The binder covered a largely helical surface of a DUF3223 domain-containing protein from Nostocaceae, where exposed hydrophobic side chains lay among lysines and arginines. All structures and binding effects described here were computed, and none was measured.

Target sequence: MMGKPFELGGIYFKTQKELDEYIRKVLEGGERVLEGQELAVIHDLLLLHSDADAKIGTGIKQIEVKRSRQGPHYCFWVVREDSSIEDFSYHKCKYSRDRLIENRRESAYREAIQKQITDYKYVQRKSNQYCDICGTQESIQVDHFQPPFLDLVGDFEGSKSDIPVEFEEAEGTLYSKRFRECDEGYRCAWQMYHKQQGVLRLLCKNHNLRRKRK

Starting sequence of the 91-residue minibinder: HHHHRELTPEEWHEVMLIRDVLEILGELVEEGELTLEEAVDILMMVLKDDGVTLTEDVVQYLEEEDGLANEEMREIFRRAVREYHHHHHHQ

Structure prediction before any mutation:
């Protein structure tokens, strides 16, 4: 789930929506230098930005609300200790690189079936690694074809009463999370479901985007 | 023409959200941290979490303007749009 709680400026935000509502109200207040609670919240928010170090630069002197360079809306600006200024996107604070990777709930599901994916590509398709639609051998990846991966996960979860909500770190892998040892039965059930119900294919980059240009 | 280029404030919010998230996802795909499929799935979850309506004007702006900087971002977005409409049609 992308919506892990935030605690910013001493305020608890349970959901993305609650934080978004607060931020939008701050922006709707118009052009000003932020002070007090608003400053405390937006300061802590900036620290979560995907490029926080670059945005902060020499240090935060103040944070302002001003018109965006890119549209008709207000946005946040950091004034640095060297008096330079820079805007920053609060969307990149709420959905930082770390949050996008760490909060991928599907990471455990993907980790669990990764061997099936590599076996499909490198064992089953060893002699025919080409796009199932056009035959090119460029940029070939394994894809879940009808249903898409998240639909397959959703179909599996729909038959379960005790869906895991806590995961452990998947150190030494591509994935951030894996199922806990106490959830091994669930993991095995998912692996079996995916093996039986998953439909895989090989696709090139171009075929997904350029079949018929219009 | 028409007003498909004059986005409402909510539509601007959606454009900025999608562009900013796609910039991060595109970087992750280029670095090999994510596959294209994983990036599409993550974008879909962001769209649901933020309650994006994804109007035709927003889609057109992102596909036809300077909204998306590179082909990986466009590819992620186009797949997500297709899946988003499929999901909302069947819900």
């Amino acid at each position: 789930m992308m919506g892990k709680p935030f605690e910013l400026g001493g305020i608890y935000f349970k959901t993305q929506k609650e934080l978004d509502e607060y931020i939008r109200k701050v922006l709707e207040g118009g052009e000003r230098v932020l002070e007090g609670q608003e400053l405390a919240v937006i300061h802590d928010l900036l620290l979560l930005h995907s490029d926080a170090d670059a945005k902060i630069g020499t240090g935060i002197k103040q944070i302002e609300v001003k018109r965006s360079r890119q549209g008709p809306h207000y946005c946040f600006w950091v004034v640095r200790e060297d008096s330079s200024i820079e805007d920053f996107s609060y969307h990149k604070c709420k959905y930082s690189r770390d949050r996008l990777i760490e909060n991928r709930r599907e990471s455990a599901y993907r980790e669990a079936i990764q061997k099936q994916i590599t076996d499909y590509k490198y064992v089953q398709r060893k002699s025919n690694q080409y796009c199932d639609i056009c035959g090119t051998q460029e940029s070939i990846q394994v894809d879940h074809f009808q249903p898409p991966f998240l639909d397959l996960v959703g179909d599996f979860e729909g038959s379960k009463s005790d869906i895991p909500v806590e995961f452990e770190e998947a150190e030494g892998t591509l994935y951030s999370k894996r199922f806990r040892e106490c959830d091994e039965g669930y993991r095995c059930a998912w692996q079996m479901y995916h093996k039986q119900q998953g439909v895989l294919r090989l696709l090139c980059k171009n075929h997904n985007l350029r079949r018929k240009r219009k | 023409h028409h007003h498909h280029r004059e986005l409402t404030p909510e539509e601007w919010h959606e454009v900025m959200l999608i562009r900013d998230v796609l910039e991060i996802l595109g970087e992750l795909v280029e670095e090999g941290e994510l596959t294209l499929e994983e990036a599409v799935d993550i974008l879909m979850m962001v769209l649901k979490d933020d309650g994006v309506t994804l109007t035709e004007d927003v889609v057109q702006y992102l596909e036809e303007e300077d909204g998306l900087a590179n082909e990986e971002m466009r590819e992620i977005f186009r797949r997500a749009v297709r899946e988003y409409h499929h999901h909302h049609h069947h819900q």

Binder helix 1 ran across the target's H91, K92, Y95 and L100, while helix 2 reached the target's M2, Y95 and R104. Acidic binder residues paired with the target's R24, K92, K94, R97 and R104. Each step mutated the baseline, meaning the best design so far, and was compared with it.

The first step was D49→E/R79→E. Binder D49, in helix 2, had touched the target's M2 and Q16 and hydrogen-bonded to its Y95; R79, in helix 4, had no lasting contact. The variant was predicted to bind about as well as the baseline, which was retained. The binder shifted, E49 kept only Q16, and E79 grazed the target's L209 and R210. New contacts, including binder D50 against target Y95, may have offset the lost hydrogen bond.

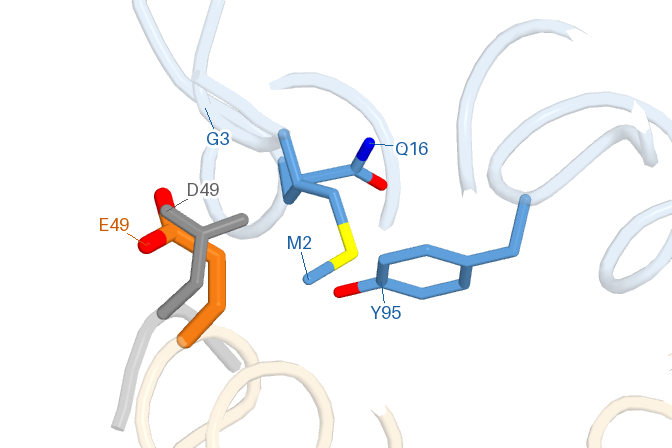
D49→E with target M2, Q16 and Y95; in close-ups the old side chain is gray, the new one orange and target residues blue. Dashes in these pictures mark polar contacts in a single prediction; some don't hold up in repeat predictions, and the text doesn't count them.

Next came V46→L/D50→I, both in helix 2. V46 had rested against the target's M2 and Y95, while D50 had bonded to its K94 and Y95, close to its like-charged D20. Predicted affinity fell sharply. L46 kept both partners, but I50 only brushed Y95. Losing a salt bridge and a hydrogen bond probably mattered, although the larger leucine may also have contributed.

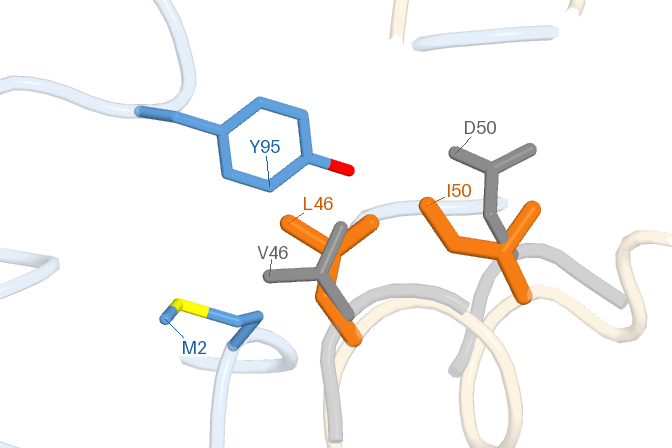
V46→L/D50→I with target M2 and Y95, the old binder laid onto the new pose.

In E38→T/E72→R, the helix 2 glutamate had formed a salt bridge with target R104, and E72, in helix 4, had no regular partner. Put simply, the modelled binder held on much as before, and the baseline stood. T38 lay against R104 in a shifted pose, and R72 remained unengaged. That salt bridge seemed dispensable.

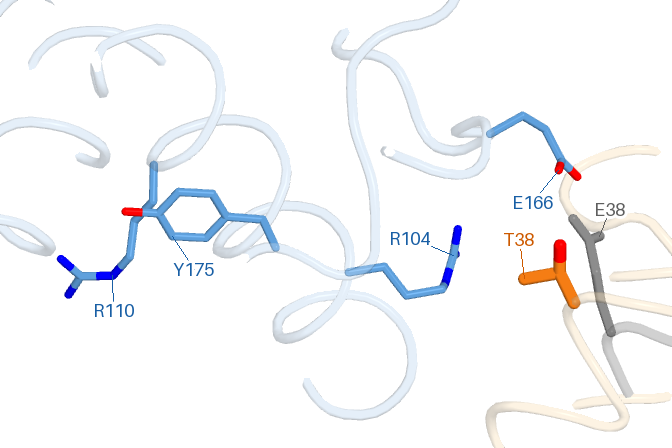
E38→T with target R104, R110, E166 and Y175.

V46→I/R79→K changed the valine beside target M2 and Y95, along with the unpaired arginine of helix 4. The pair appeared detrimental to predicted binding. I46 kept Y95 but lost M2, and binder H13 no longer leaned on target H91. K79 gained a salt bridge to target D143, evidently too little to compensate. Even one extra carbon may have disturbed the fit at position 46.

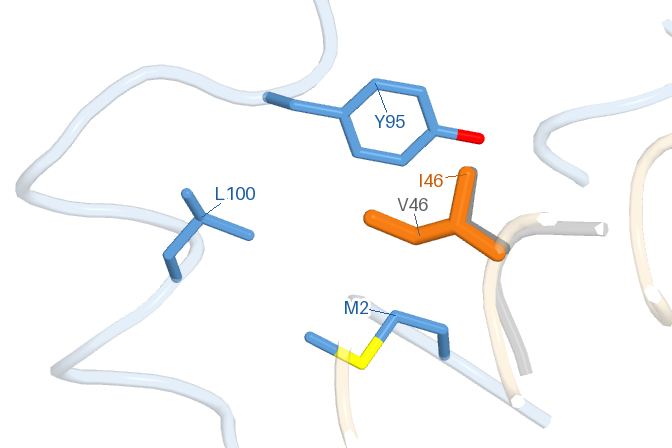
V46→I with target M2, Y95 and L100.

E23→R/E71→L replaced a helix 1 glutamate paired with target K92 and a helix 4 glutamate with no partner. This variant was expected to bind much more weakly. The binder moved, leaving R23 near K92, while L71 found no contact. Turning attraction into repulsion was the likeliest cause.

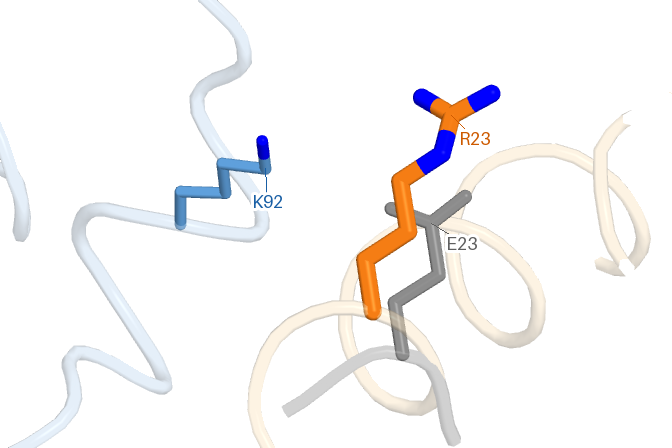
E23→R with target K92.

In R19→Y/V46→Q, the helix 1 arginine had only skimmed target Q70, whereas the valine had engaged target M2 and Y95. Predicted affinity dropped steeply. The complex could not be modelled reliably, so the new contacts were unknown. A polar amide plausibly suited these hydrophobic neighbours poorly, though the tyrosine's effect could not be separated.

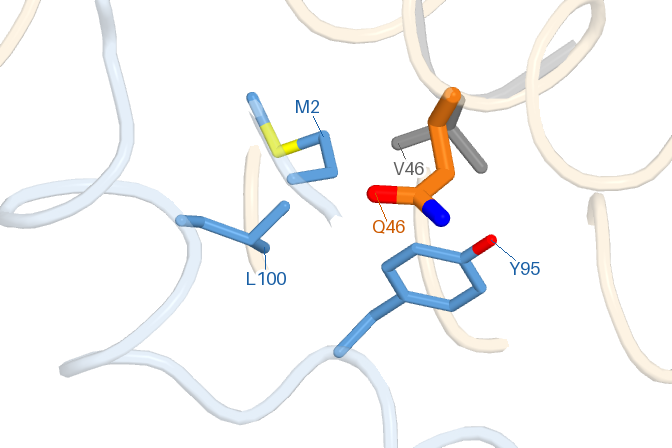
V46→Q with target M2, Y95 and L100, the variant laid onto the baseline pose.

V46→W/E72→D altered the same contact with target M2 and Y95 and shortened an unpaired glutamate in helix 4. In short, the binder was predicted to hold far less tightly. No trustworthy binding arrangement emerged. Since position 72 had tolerated arginine, the bulk of tryptophan was the stronger suspect.

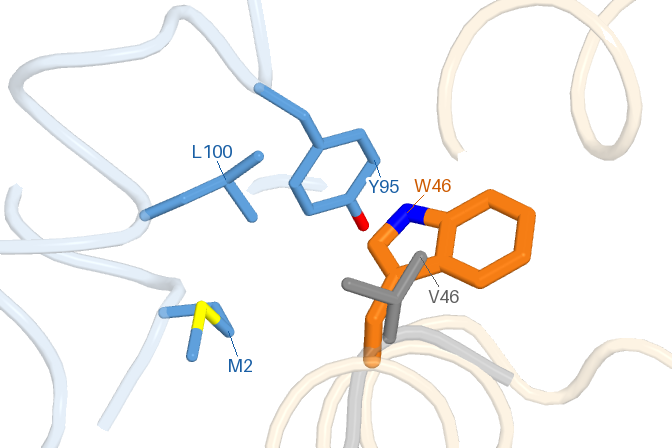
V46→W with target M2, Y95 and L100, the variant laid onto the baseline pose.

V46→A/D50→P again changed the valine at target M2 and Y95 together with the aspartate bonded to target K94 and Y95. The combination appeared severely detrimental in the prediction. In a displaced pose, A46 reached only Y95 and P50 had no lasting partner. Alanine probably underfilled the site, while proline removed the polar bonds and may have distorted the helix.

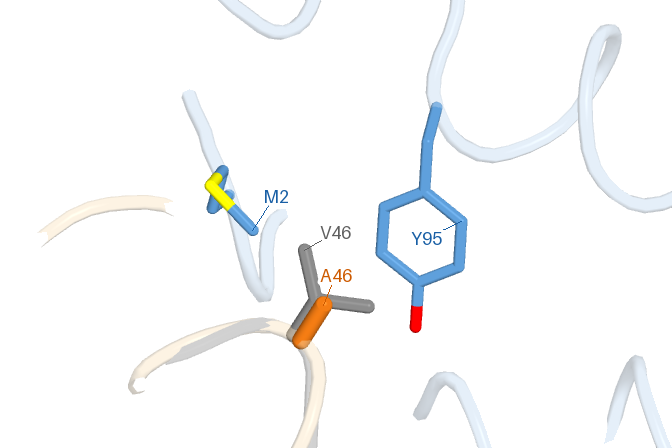
V46→A with target M2 and Y95, the old binder laid onto the new pose.

The next step was I24→A/L36→F. I24, in helix 1, had nestled among the target's K92, R97 and L100; L36, in helix 2, lay outside the interface. This variant was predicted to bind less well. A24 scarcely reached L100, and F36 stayed clear of the target. Binder L28 moved against L100, but apparently could not replace the isoleucine's hydrophobic surface.

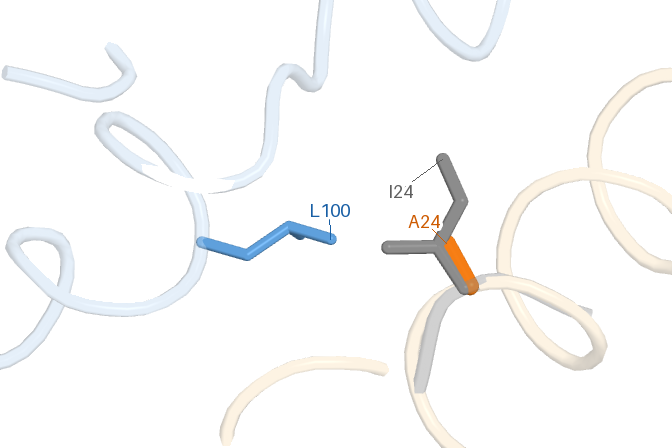
I24→A with target L100, the old binder laid onto the new pose.

G26→A/L47→I involved residues in helices 1 and 2 that had no persistent target contact. Predicted affinity stayed about the same, and the baseline was kept. Neither new side chain engaged the target, as was reasonable for conservative changes outside the contact surface.

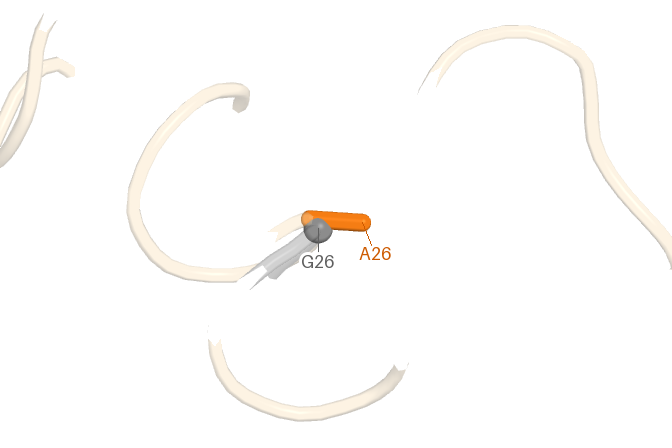
G26→A, the old binder laid onto the new pose, with no target residue near enough to draw.

E37→D/E38→R changed neighbours in helix 2, the first unpaired and the second salt-bridged to target R104. Put simply, the modelled binder held less tightly. The pose changed, D37 remained free, and R38 met the target's E169 but also approached its positive K177. Because threonine had been tolerated here, the added positive charge was a likelier problem than the missing bridge.

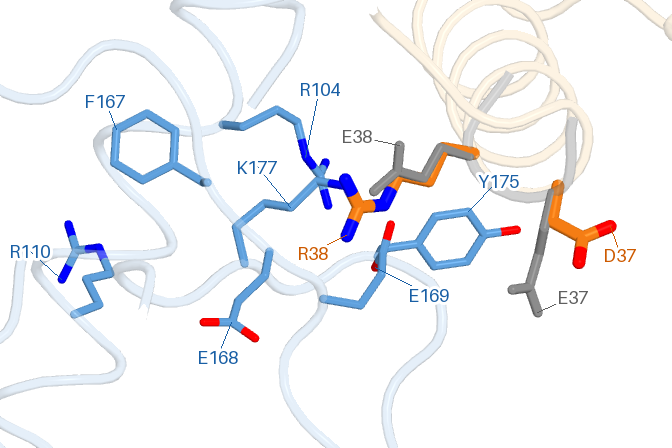
E37→D/E38→R with target R104, R110, E169, Y175 and K177.

L17→N/I24→L altered two hydrophobic residues of helix 1. L17 had lain against target H91 and Y95, and I24 against target K92, R97 and L100. The pair appeared highly detrimental to predicted binding, and the binder could not be placed with confidence. Asparagine presumably covered the aromatic rings poorly, and leucine's different branching may have added to the loss.

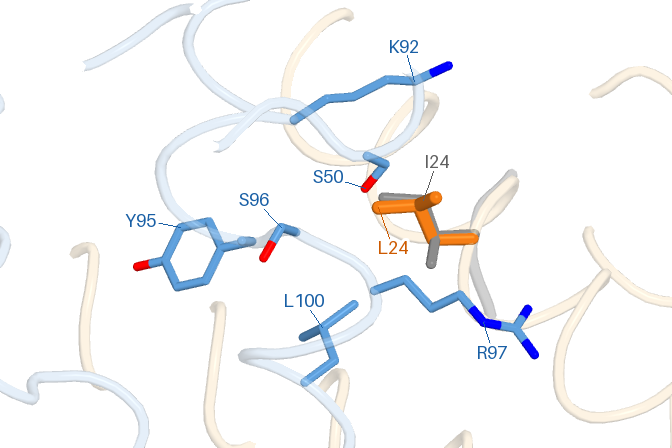
I24→L with target K92, Y95, R97 and L100, the variant laid onto the baseline pose.

In V15→L/M45→E, the helix 1 valine had no target partner, while the helix 2 methionine had touched target M2 and L150. This variant was predicted to bind better and became the baseline. E45 kept M2 and formed a salt bridge with target R105, despite lying against the like-charged target E106. As the binder shifted, its M44 took over L150, its R79 reached target L209, and its D50 settled against target Y95. L15 made no contact, so the new bridge and repositioning were the likelier explanation.

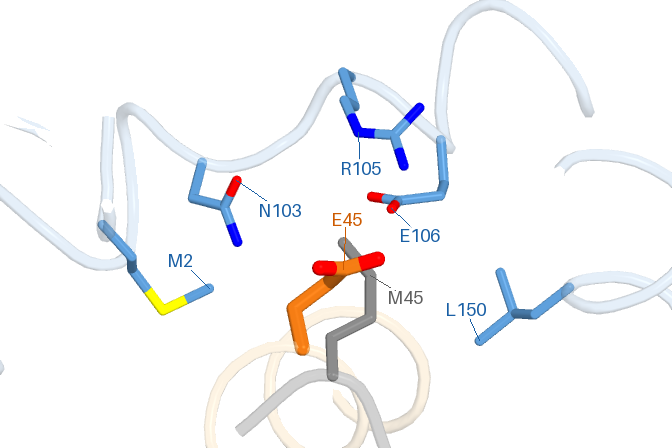
M45→E with target M2, R105, E106 and L150.

From this baseline came L25→R/E56→Y. L25, in helix 1, had contacted target L100, and E56, in helix 3, had no partner. Predicted affinity fell greatly, and no dependable pose was found. Arginine probably fitted badly beside a leucine on an already basic surface, although the tyrosine could not be excluded as a cause.

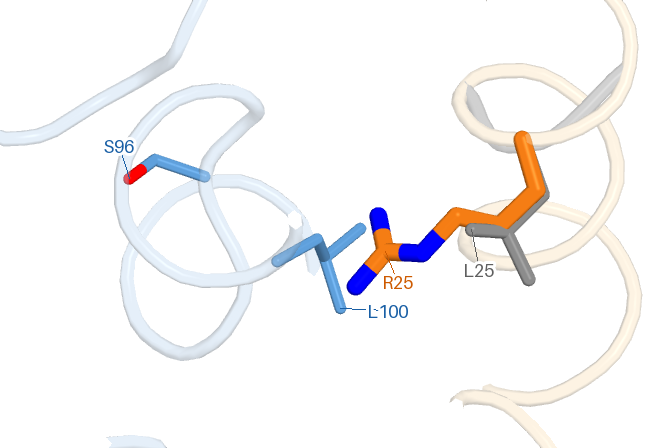
L25→R with target S96 and L100, the variant laid onto the baseline pose.

E45→I/H87→F replaced the glutamate bridging to target R105 and a helix 4 histidine hydrogen-bonded to target D151. In short, the binder was expected to hold less tightly. I45 touched only target M2, F87 lost contact, and a salt bridge between binder E37 and target R110 disappeared. This agreed with a preference for glutamate at position 45, but the lost histidine bond could also have counted.

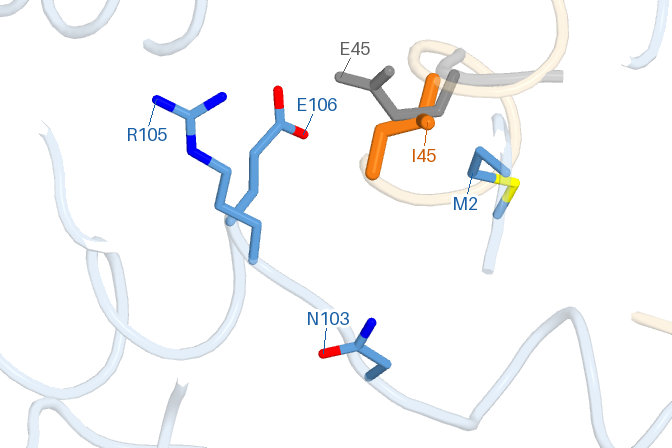
E45→I with target M2, R105 and E106.

In P9→I/H85→Y, the helix 1 proline had no stable contact, and the helix 4 histidine had just grazed target K212. The pair appeared beneficial to predicted binding and was carried forward. I9 lay against the target's loop residues P72 and H73, while binder W12 gained Q70 and H73 and binder H13 also reached H73. Binder M16 and M44 gave up target H73 and L150, respectively. Since Y85 had no partner, the gain probably came from broader hydrophobic coverage of the loop.

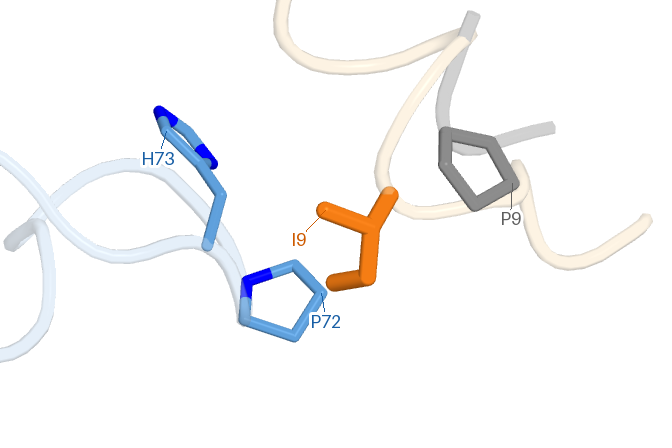
P9→I with target P72 and H73.

That variant was the best overall. It carried P9→I/V15→L/M45→E/H85→Y and was predicted to bind better than the start, with a confidently modelled interface.

Final sequence: HHHHRELTIEEWHELMLIRDVLEILGELVEEGELTLEEAVDILMEVLKDDGVTLTEDVVQYLEEEDGLANEEMREIFRRAVREYYHHHHHQ

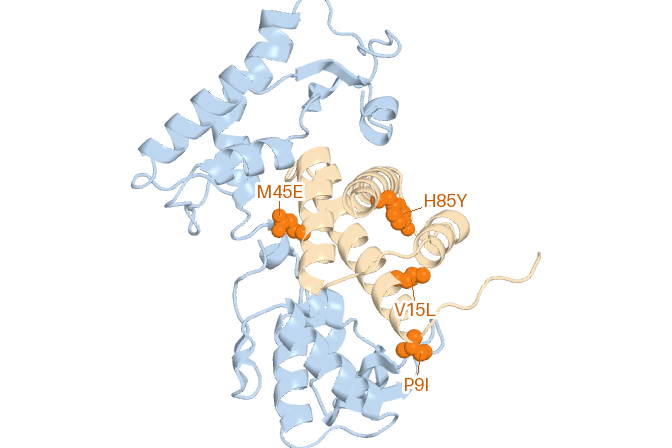
The final complex, with the target pale blue, the binder pale orange and side chains differing from the start as orange spheres.

The predictions favored a closely fitted hydrophobic centre: binder L17, I24, L25 and V46 near the target's M2, Y95 and L100. Every variant that replaced V46 fared worse, whether the newcomer was smaller, larger or polar. Around this centre they favored acidic side chains, with binder E23, E45 and D50 facing target K92, R105 and K94. At the edge they favored a hydrophobic residue at binder position 9, joining W12 on the target loop from Q70 to H73.

They disfavored arginine at binder positions 23, 25 and 38, shrinking I24, making L17 polar, and removing the carboxylate at position 50. Binder positions 26, 47, 49 and 72 seemed more forgiving. Because mutations always came in pairs, each preference for a single position remained an inference.